Editing an antibody against a phytoplasma protein

The target is the DUF2963 domain-containing protein of Candidatus Phytoplasma solani: MGFLSKLFFNEEKKYDEQRRLVKIIQYYSTGALAKVLDFNPETGNKIKYTEYKDCFLSLDKESYKVRETIYYSNGNINFVIEFKNEIPIKQIIYNKNGSIKEVKNF

The starting antibody Fv, numbered sequentially along each chain, is: VH: QVQLQESGPGLVKPSQTLSLTCSFSGFSLSTAGQGIGWIRQPSGKGLEWLAHINWRDAKRYNPSLKSRLTISKDTSKNQVSLKITSVTAADTAVYFCARYDRSDHVFNDWGQGTLVTVSS VL: DIQMTQSTSSLSASVGDRVTITCRASQDIFMFLSWYQQKPGKAVKLLIYYAAVLHSGVPSRFSGSGSGTDYTLTISSLQQEDFATYFCLQVLSTPRTFGQGTKLEIK

The two are predicted to dock like this:
């Protein structure tokens, strides 16, 4: 998956004024977002990871979200949302220690 | 550094068309995931989202105002405009433009707003 | 449309106080909630997004919490510059809808 994923994606890295990494963006060949990873530049910890699926028929004429992971400031997962047809279908909420706090199905 | 500035007529007569321009710098509307939204605030009241436009020229409007609103962009000038037809006193407000990023679904950066008064 | 309610329109507090501002959604918004600070004559500032993620450059005394329909913004030790109006915004669906705002005033 990693090697083939790199063959199909353009990648852009963004840095703050102190040249610390804040964002990695991978694009589909259409120019639409494929994966976006955000970092806290002070800690290097992940803030958010968003995964998209390319779809020319989306309402916003953009790729649409399929999974989104939001992190606590300590770098552990806060919650994950899964989407189907741009609608949330599942949310998993975690405690700061990594244990599951709640699972919501929709 | 992202900056946005609204400009508008200040005063508009009832039944006329209100035209607003958002001039911005520090990002480009040709960049994937970028967009501009318009929000207004009548005096002493809350914020009301009006419309937004994205990098692929997809447009969304508040349904309560949709027949009166037109949003457009000029990417080469770093400008977005909003027109509101058939204005009334209810359209008197401070008008803001704001940048949003699709990945965050938030208004990351806002202009300072411009007051528009509808009065005869 | 999703309605956002901030039941408290104004609060009085002193520098150093712990302040909590609440926001309720008419339906589950899956933590697709952001908090904004507004001062007269100034650009609106993003504070918190995804209910709990601190925006870059925002002081750590600000924090957000909540899930489902009930969300809170907390200022752990109020500073002079924190007197402002605070709005929540749901970003799950269009139209985007704001809470009515809570004005935080100096006592």
């Amino acid at each position: 998956m990693g090697f083939l994923s790199k063959l199909f994606f353009n990648e852009e890295k963004k840095y703050d004024e102190q040249r610390r990494l804040v964002k990695i963006i991978q694009y589909y060949s259409t120019g639409a977002l494929a994966k976006v990873l955000d970092f806290n530049p002070e800690t290097g910890n992940k803030i958010k990871y968003t995964e998209y699926k390319d779809c020319f028929l989306s309402l916003d004429k953009e790729s649409y979200k399929v999974r989104e992971t939001i992190y606590y400031s300590n770098g552990n997962i806060n919650f994950v949302i899964e989407f189907k047809n741009e609608i949330p279908i599942k949310q998993i909420i975690y405690n700061k220690n990594g244990s599951i706090k709640e699972v919501k199905n929709f | 550094q992202v900056q946005l500035q609204e400009s508008g007529p200040g005063l508009v007569k009832p039944s006329q068309t209100l035209s607003l321009t958002c001039s911005f710098s520090g990002f480009s509307l040709s960049t994937a995931g970028q967009g501009i939204g318009w929000i207004r605030q009548p005096s002493g009241k809350g914020l009301e989202w009006l419309a937004h436009i994205n990098w692929r020229d997809a447009k969304r409007y508040n349904p309560s105002l949709k027949s009166r609103l037109t949003i457009s962009k000029d990417t080469s000038k770093n400008q977005v405009s909003l027109k509101i037809t058939s204005v009334t006193a209810a359209d008197t407000a401070v008008y803001f433009c704001a940048r949003y990023d699709r990945s965050d679904h938030v208004f990351n950066d806002w202009g300072q707003g411009t007051l528009v008064t509808v009065s005869s | 449309d999703i309605q956002m309610t901030q039941s408290t329109s104004s609060l009085s507090a002193s520098v150093g106080d712990r302040v909590t501002i609440t926001c309720r959604a008419s339906q589950d918004i899956f933590m697709f909630l952001s908090w904004y600070q507004q001062k007269p004559g100034k650009a609106v500032k993003l504070l918190i997004y995804y209910a709990a993620v601190l925006h870059s450059g925002v002081p750590s005394r600000f924090s957000g919490s909540g899930s489902g329909t009930d969300y809170t913004l907390t200022i752990s030790s109020l500073q002079q510059e924190d007197f402002a109006t605070y709005f929540c915004l749901q970003v799950l669906s269009t139209p985007r809808t704001f809470g009515q705002g809570t004005k935080l005033e100096i006592k």

Every structure and outcome here is computed, and nothing has been measured in a laboratory.

What do heavy-chain N54H and R56Y do to the starting design, our first template? The calculation shows no real preference. Hydrogen bonds from N54 to the target's D60 and E62, and from R56 to the target's backbone, disappear, and the new tyrosine only grazes E62. These bonds seem dispensable, and the template stays.

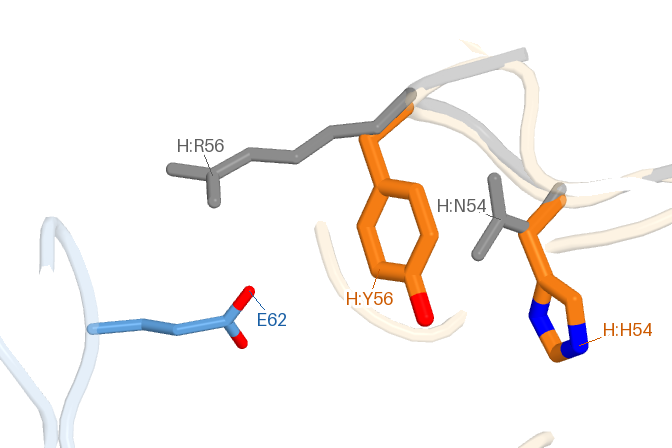
Heavy-chain N54H and R56Y near target E62, with old side chains gray, new ones orange and target residues blue. Throughout, dashed lines are the polar contacts of just the one model drawn; the discussion ignores those that don't recur across predictions.

How much does one hydroxyl matter, as in light-chain Y50F? Removing it is disfavored by the calculation. The tyrosine lies against the target's K48, E68, I70 and F79 and hydrogen-bonds to K65 and E68. Phenylalanine keeps the ring but cannot make those bonds, and the variant has no reliable pose, suggesting that the hydroxyl helps locate the antibody.

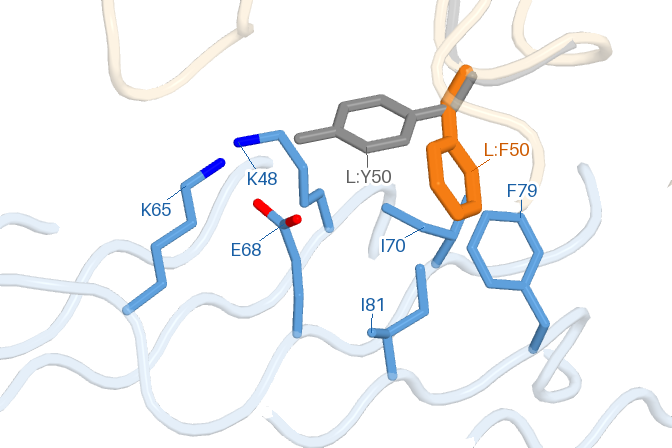
Light-chain Y50F among target K48, K65, E68, I70 and F79.

What about light-chain F30N with V53W? The calculation strongly disfavors them. F30 had rested on the target's P88 and F106, while V53 brushed I47 and I70. No dependable pose emerges. Asparagine may be too polar for its patch, or tryptophan too bulky for its own.

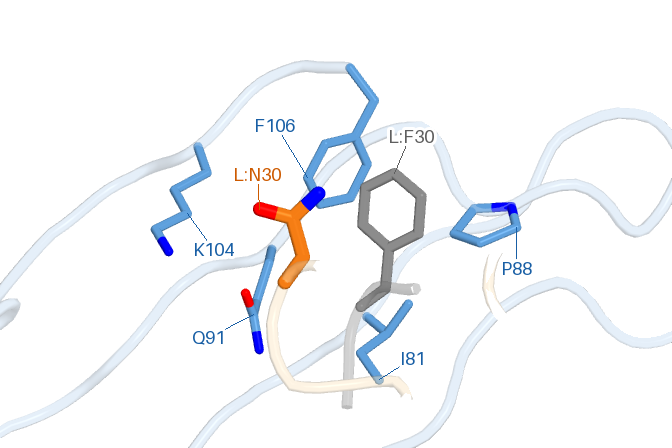
Light-chain F30N near target P88, Q91 and F106.

Suppose light-chain F30N comes with M31N instead? This variant is also strongly disfavored, again without a trustworthy pose. M31 had covered the target's F79, so neighboring greasy side chains both become amides, probably a poor match for this hydrophobic surface.

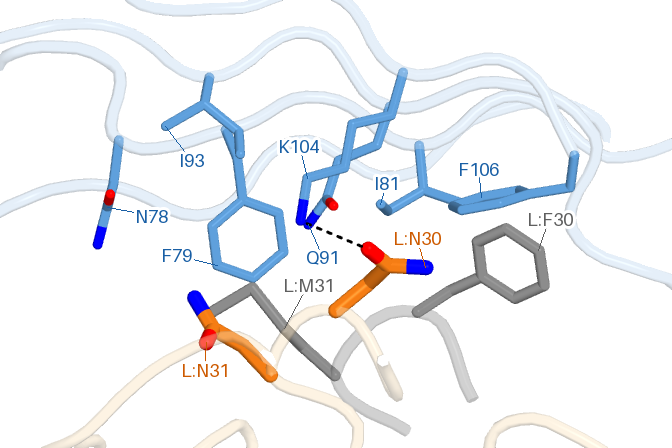
Light-chain F30N and M31N near target F79, I81 and F106.

What happens with heavy-chain A58Q alone? It is favored by the calculation and enters the template. Alanine touched the target's D60 and K61, whereas glutamine holds no steady contact. The pose shifts, giving heavy-chain R56 a salt bridge to target E62 and bringing light-chain F30 against target Q91 and K104. Any benefit appears indirect.

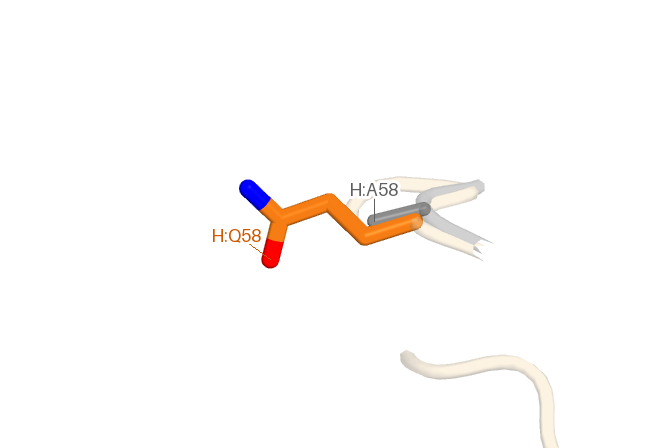
Heavy-chain A58Q, with no target residue near enough to draw.

Now pair heavy-chain N54T with light-chain F30L: what follows? The calculation favors the pair, and both edits are carried forward. Heavy-chain position 54 has no steady contact before or after. Leucine keeps the backbone hydrogen bond to target Q91 and settles on P88 and F106, where phenylalanine had reached toward K104 and N105. The patch evidently accepts an aliphatic side chain, though neither edit can claim the gain alone.

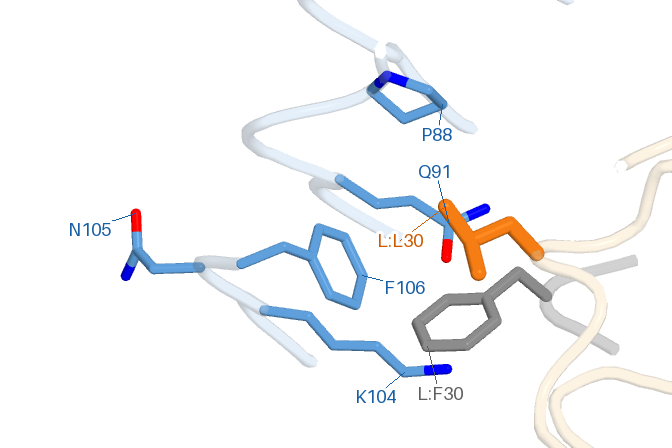
Light-chain F30L beside target P88, Q91, K104 and F106.

How do heavy-chain S103D and light-chain D28Y fare? They are strongly disfavored. Serine hydrogen-bonded to the target's K48 and, through its backbone, to K48 and K65; aspartate here keeps only the backbone bond to K48. Tyrosine leans on target K104 but cannot replace D28's salt bridge to it. Either loss could matter.

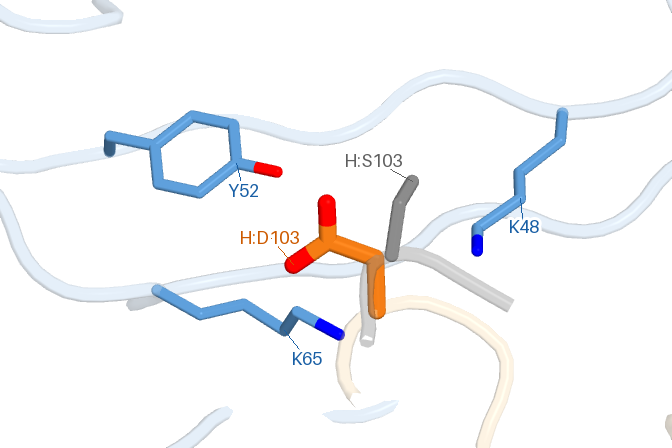
Heavy-chain S103D near target K48, Y52 and K65.

What if we combine heavy-chain D104A with light-chain Y50E? The calculation disfavors this heavily and finds no convincing pose. Alanine relieves a like-charge encounter with target D38 but gives up a salt bridge to K48. Glutamate removes the tyrosine ring and could put negative charge beside target E68, its former hydrogen-bond partner.

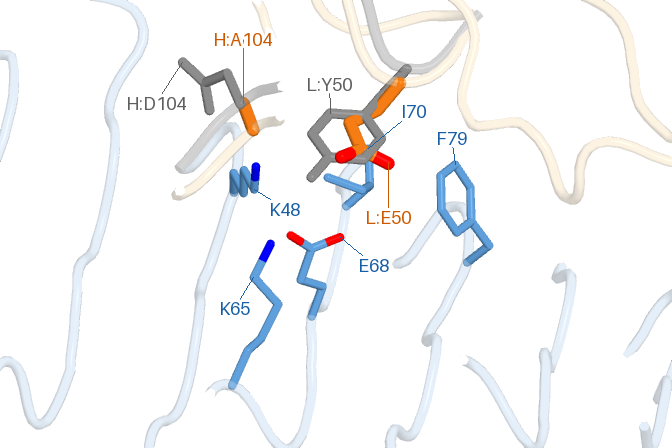
Light-chain Y50E and heavy-chain D104A with target K48, K65, E68, I70 and F79.

And heavy-chain S103N with light-chain Y50G? These too are strongly disfavored, and the pose is uncertain. Asparagine might still hydrogen-bond to target K48 as serine did, but glycine has nothing to lay over I70 and F79. Given Y50F, the missing tyrosine is a reasonable suspect.

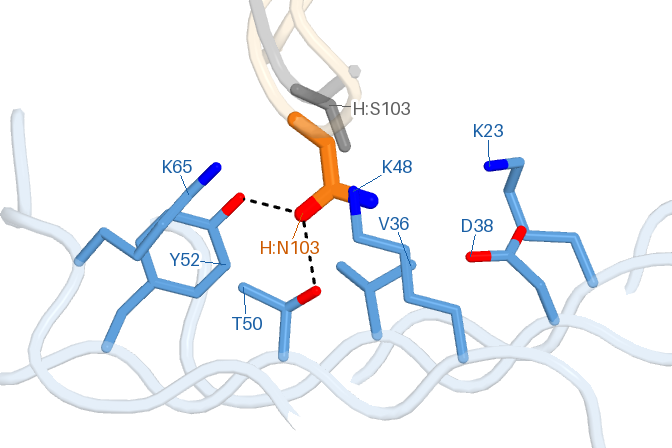
Heavy-chain S103N near target D38, K48, T50 and K65.

What comes of two phenylalanines, heavy-chain R56F and light-chain M31F? The variant is strongly disfavored by the calculation. The heavy-chain ring stays against target D60 and E62 but forfeits arginine's salt bridges. The light-chain ring keeps methionine's contacts with target F79 and I93 and adds Q91. Since R56Y was tolerated earlier, the contacts do not readily explain so large a drop.

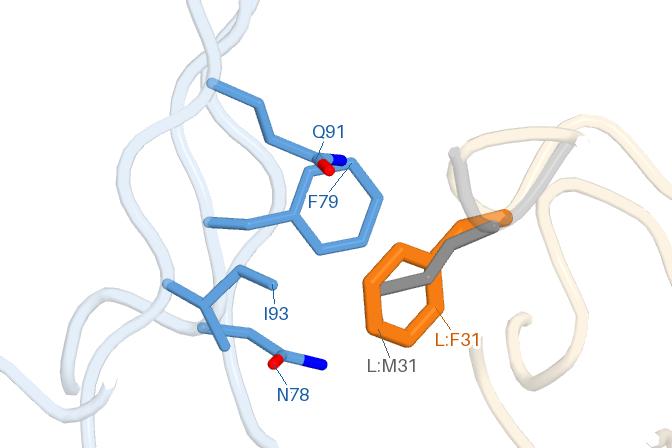
Light-chain M31F beside target F79, Q91 and I93.

Where do heavy-chain G33L and light-chain F32L take us? To a variant the calculation favors, which becomes the template. Glycine had no steady contact, but leucine reaches target K23, and neighboring heavy-chain A32 now meets the target's A32 and L33. The light-chain leucine touches target I81 as phenylalanine did. Added nonpolar contact plausibly helps, although the edits are not separated.

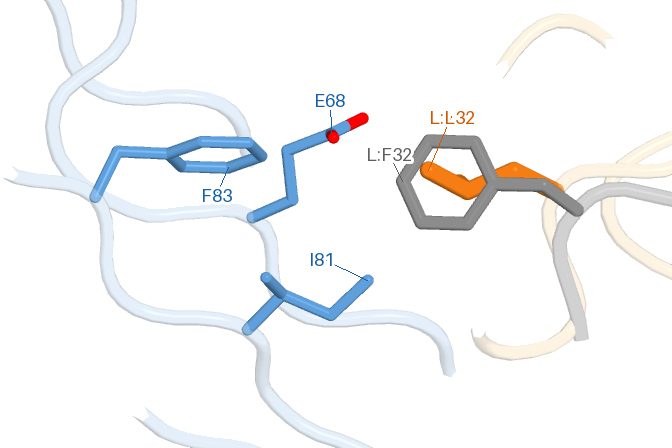
Light-chain F32L near target E68, I81 and F83.

Do heavy-chain R56A and H105D change the picture? The calculation is essentially indifferent, so the template stands. Arginine lay along the target's L59 to E62 loop, hydrogen-bonding to its backbone, while alanine only skims D60. Aspartate loses histidine's bond to target K65. A residue can look busy without being essential.

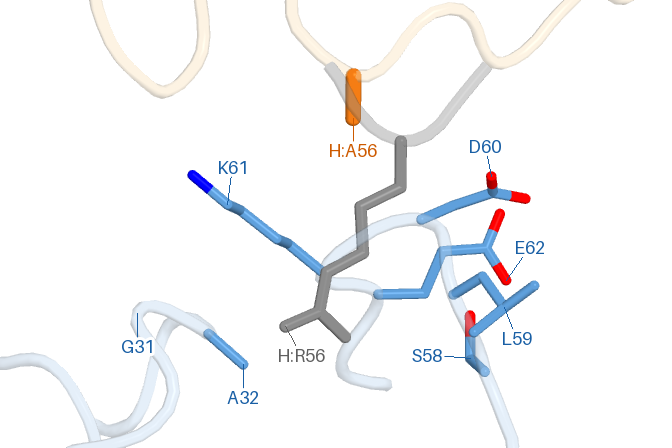
Heavy-chain R56A beside the target loop from S58 to E62.

Then what of heavy-chain R56D with light-chain D28N? This pair is disfavored. The aspartate loses hold of the target loop, perhaps repelled by D60 and E62, and heavy-chain A32 and L33 lose contacts too. Asparagine cannot keep the salt bridge to target K104. Both charge changes may contribute.

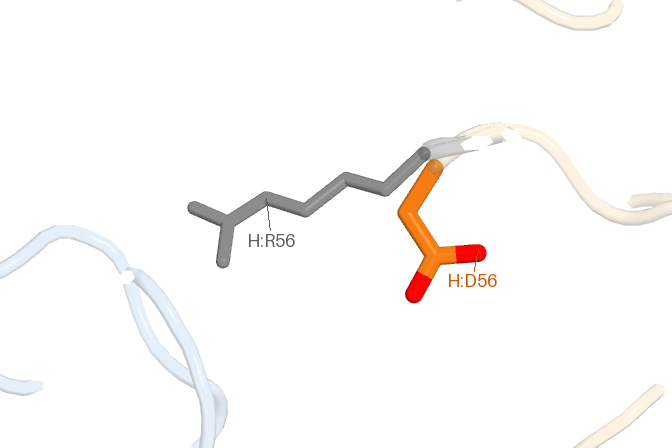
Heavy-chain R56D, with no target residue within drawing range.

How about heavy-chain R56H with light-chain D28Y? The calculation disfavors them as well. Histidine makes only glancing contact with target D60 and E62. Tyrosine bonds to target Q91 and lies against K104 and F106, but the salt bridge is gone. Every variant that removes light-chain D28 fares worse, which hints that its charge matters, though it is never edited alone.

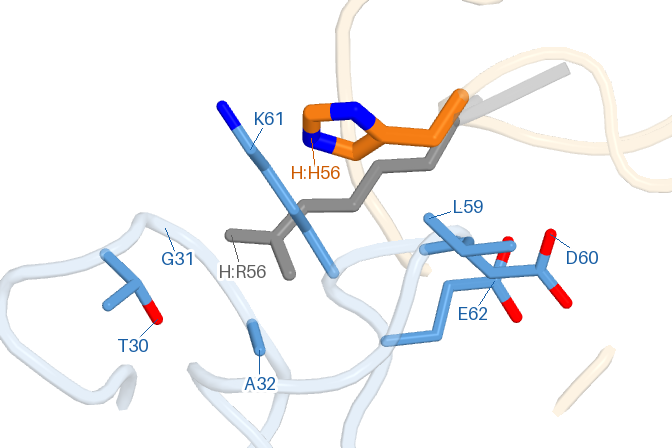
Heavy-chain R56H near target D60, K61 and E62.

What should we expect from heavy-chain T54V and light-chain Y50P? They are disfavored by the calculation. Valine lacks the hydroxyl that threonine now offers target E62. Proline retains contact with target I70 but abandons K48, K65, E68 and F79. As earlier templates manage without that threonine bond, the tyrosine seems the likelier loss.

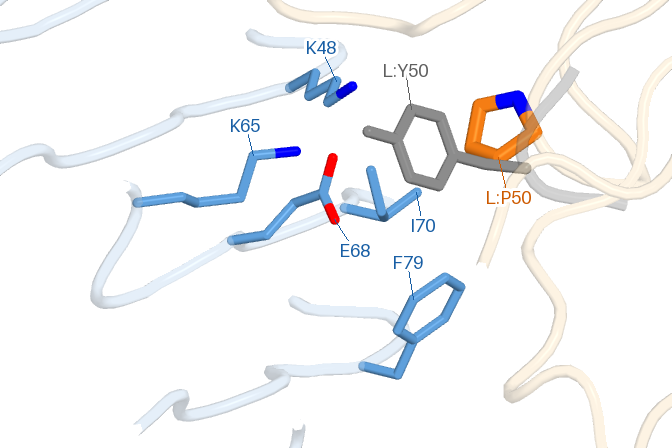
Light-chain Y50P among target K48, K65, E68, I70 and F79.

How does the calculation treat light-chain L30N with Y50R? It strongly disfavors them, and no pose can be trusted. Asparagine replaces a leucine nestled against target I81, P88 and F106. Arginine could in principle pair with target E68, but would bring positive charge toward K48 and K65.

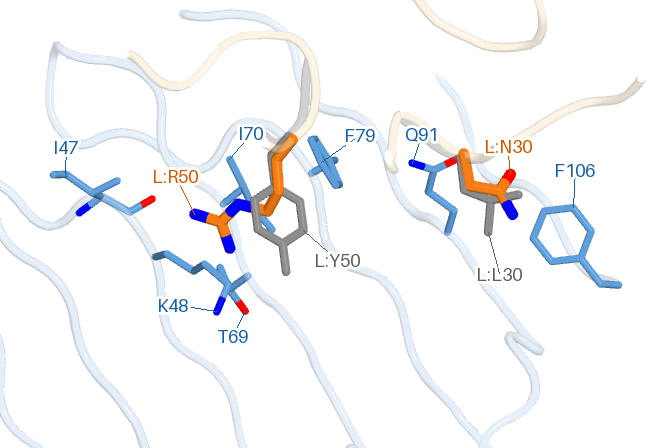
Light-chain Y50R and L30N with target K48, I70, F79, Q91 and F106.

What do heavy-chain T31D and S103D do together? The calculation favors them, and both join the template. D31 just reaches target K14, where threonine had no steady contact. D103 turns serine's hydrogen bond with target K48 into a salt bridge and adds bonds to T50 and Y52, despite the nearby negative charge of D38. S103D earlier belonged to a strongly disfavored variant, so its partner edit or the changed template probably makes the difference.

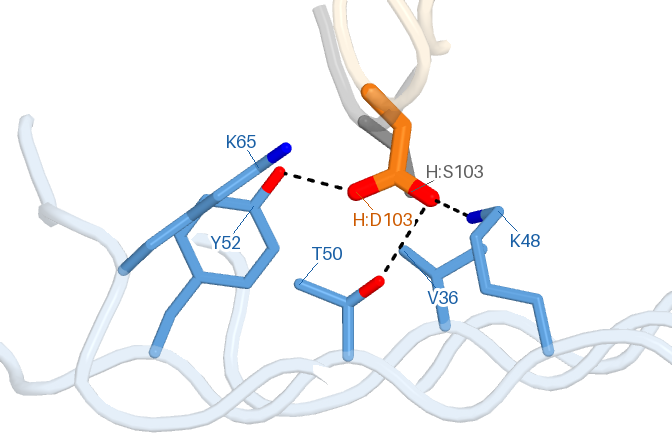
Heavy-chain S103D among target V36, K48, T50, Y52 and K65.

This variant is the best overall, strongly favored over the start and with a confidently predicted interface. It carries heavy-chain T31D, G33L, N54T, A58Q and S103D, plus light-chain F30L and F32L: VH: QVQLQESGPGLVKPSQTLSLTCSFSGFSLSDALQGIGWIRQPSGKGLEWLAHITWRDQKRYNPSLKSRLTISKDTSKNQVSLKITSVTAADTAVYFCARYDRDDHVFNDWGQGTLVTVSS VL: DIQMTQSTSSLSASVGDRVTITCRASQDILMLLSWYQQKPGKAVKLLIYYAAVLHSGVPSRFSGSGSGTDYTLTISSLQQEDFATYFCLQVLSTPRTFGQGTKLEIK

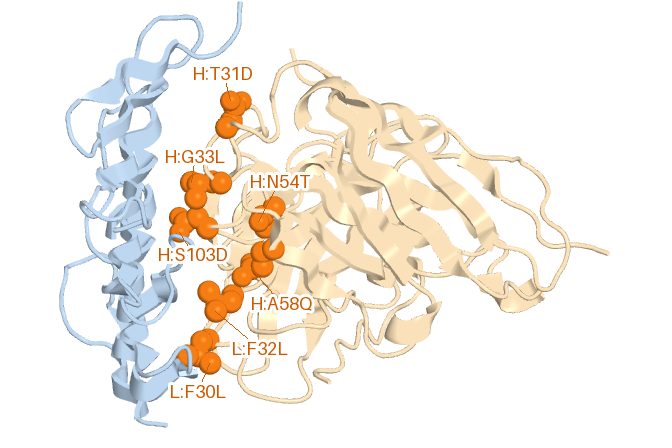
The final complex, with the target pale blue, the antibody pale orange and side chains that differ from the start as orange spheres.

So what does this target want? The predictions most clearly favor tyrosine at light-chain 50, with its ring on target I70 and F79 and its hydroxyl at E68. They favor hydrophobic side chains at light-chain 30 to 32, here leucine, methionine and leucine, over target F79, I81, P88, I93 and F106. They also lean toward aspartate at light-chain 28, facing target K104.

On the heavy chain, the favored design lays L33 over the target's K23, I25, L33 and V36, places D103 by K48, T50 and Y52, and bonds R102 to Y52. Glutamine at heavy-chain 58 is favored without any steady contact of its own, while 54, 56 and 105 tolerate some substitutions.

The predictions argue against replacing light-chain Y50, putting asparagine into the light chain's hydrophobic stretch, or removing the charge at light-chain 28. Because most edits come in pairs, the first warning is the firmest.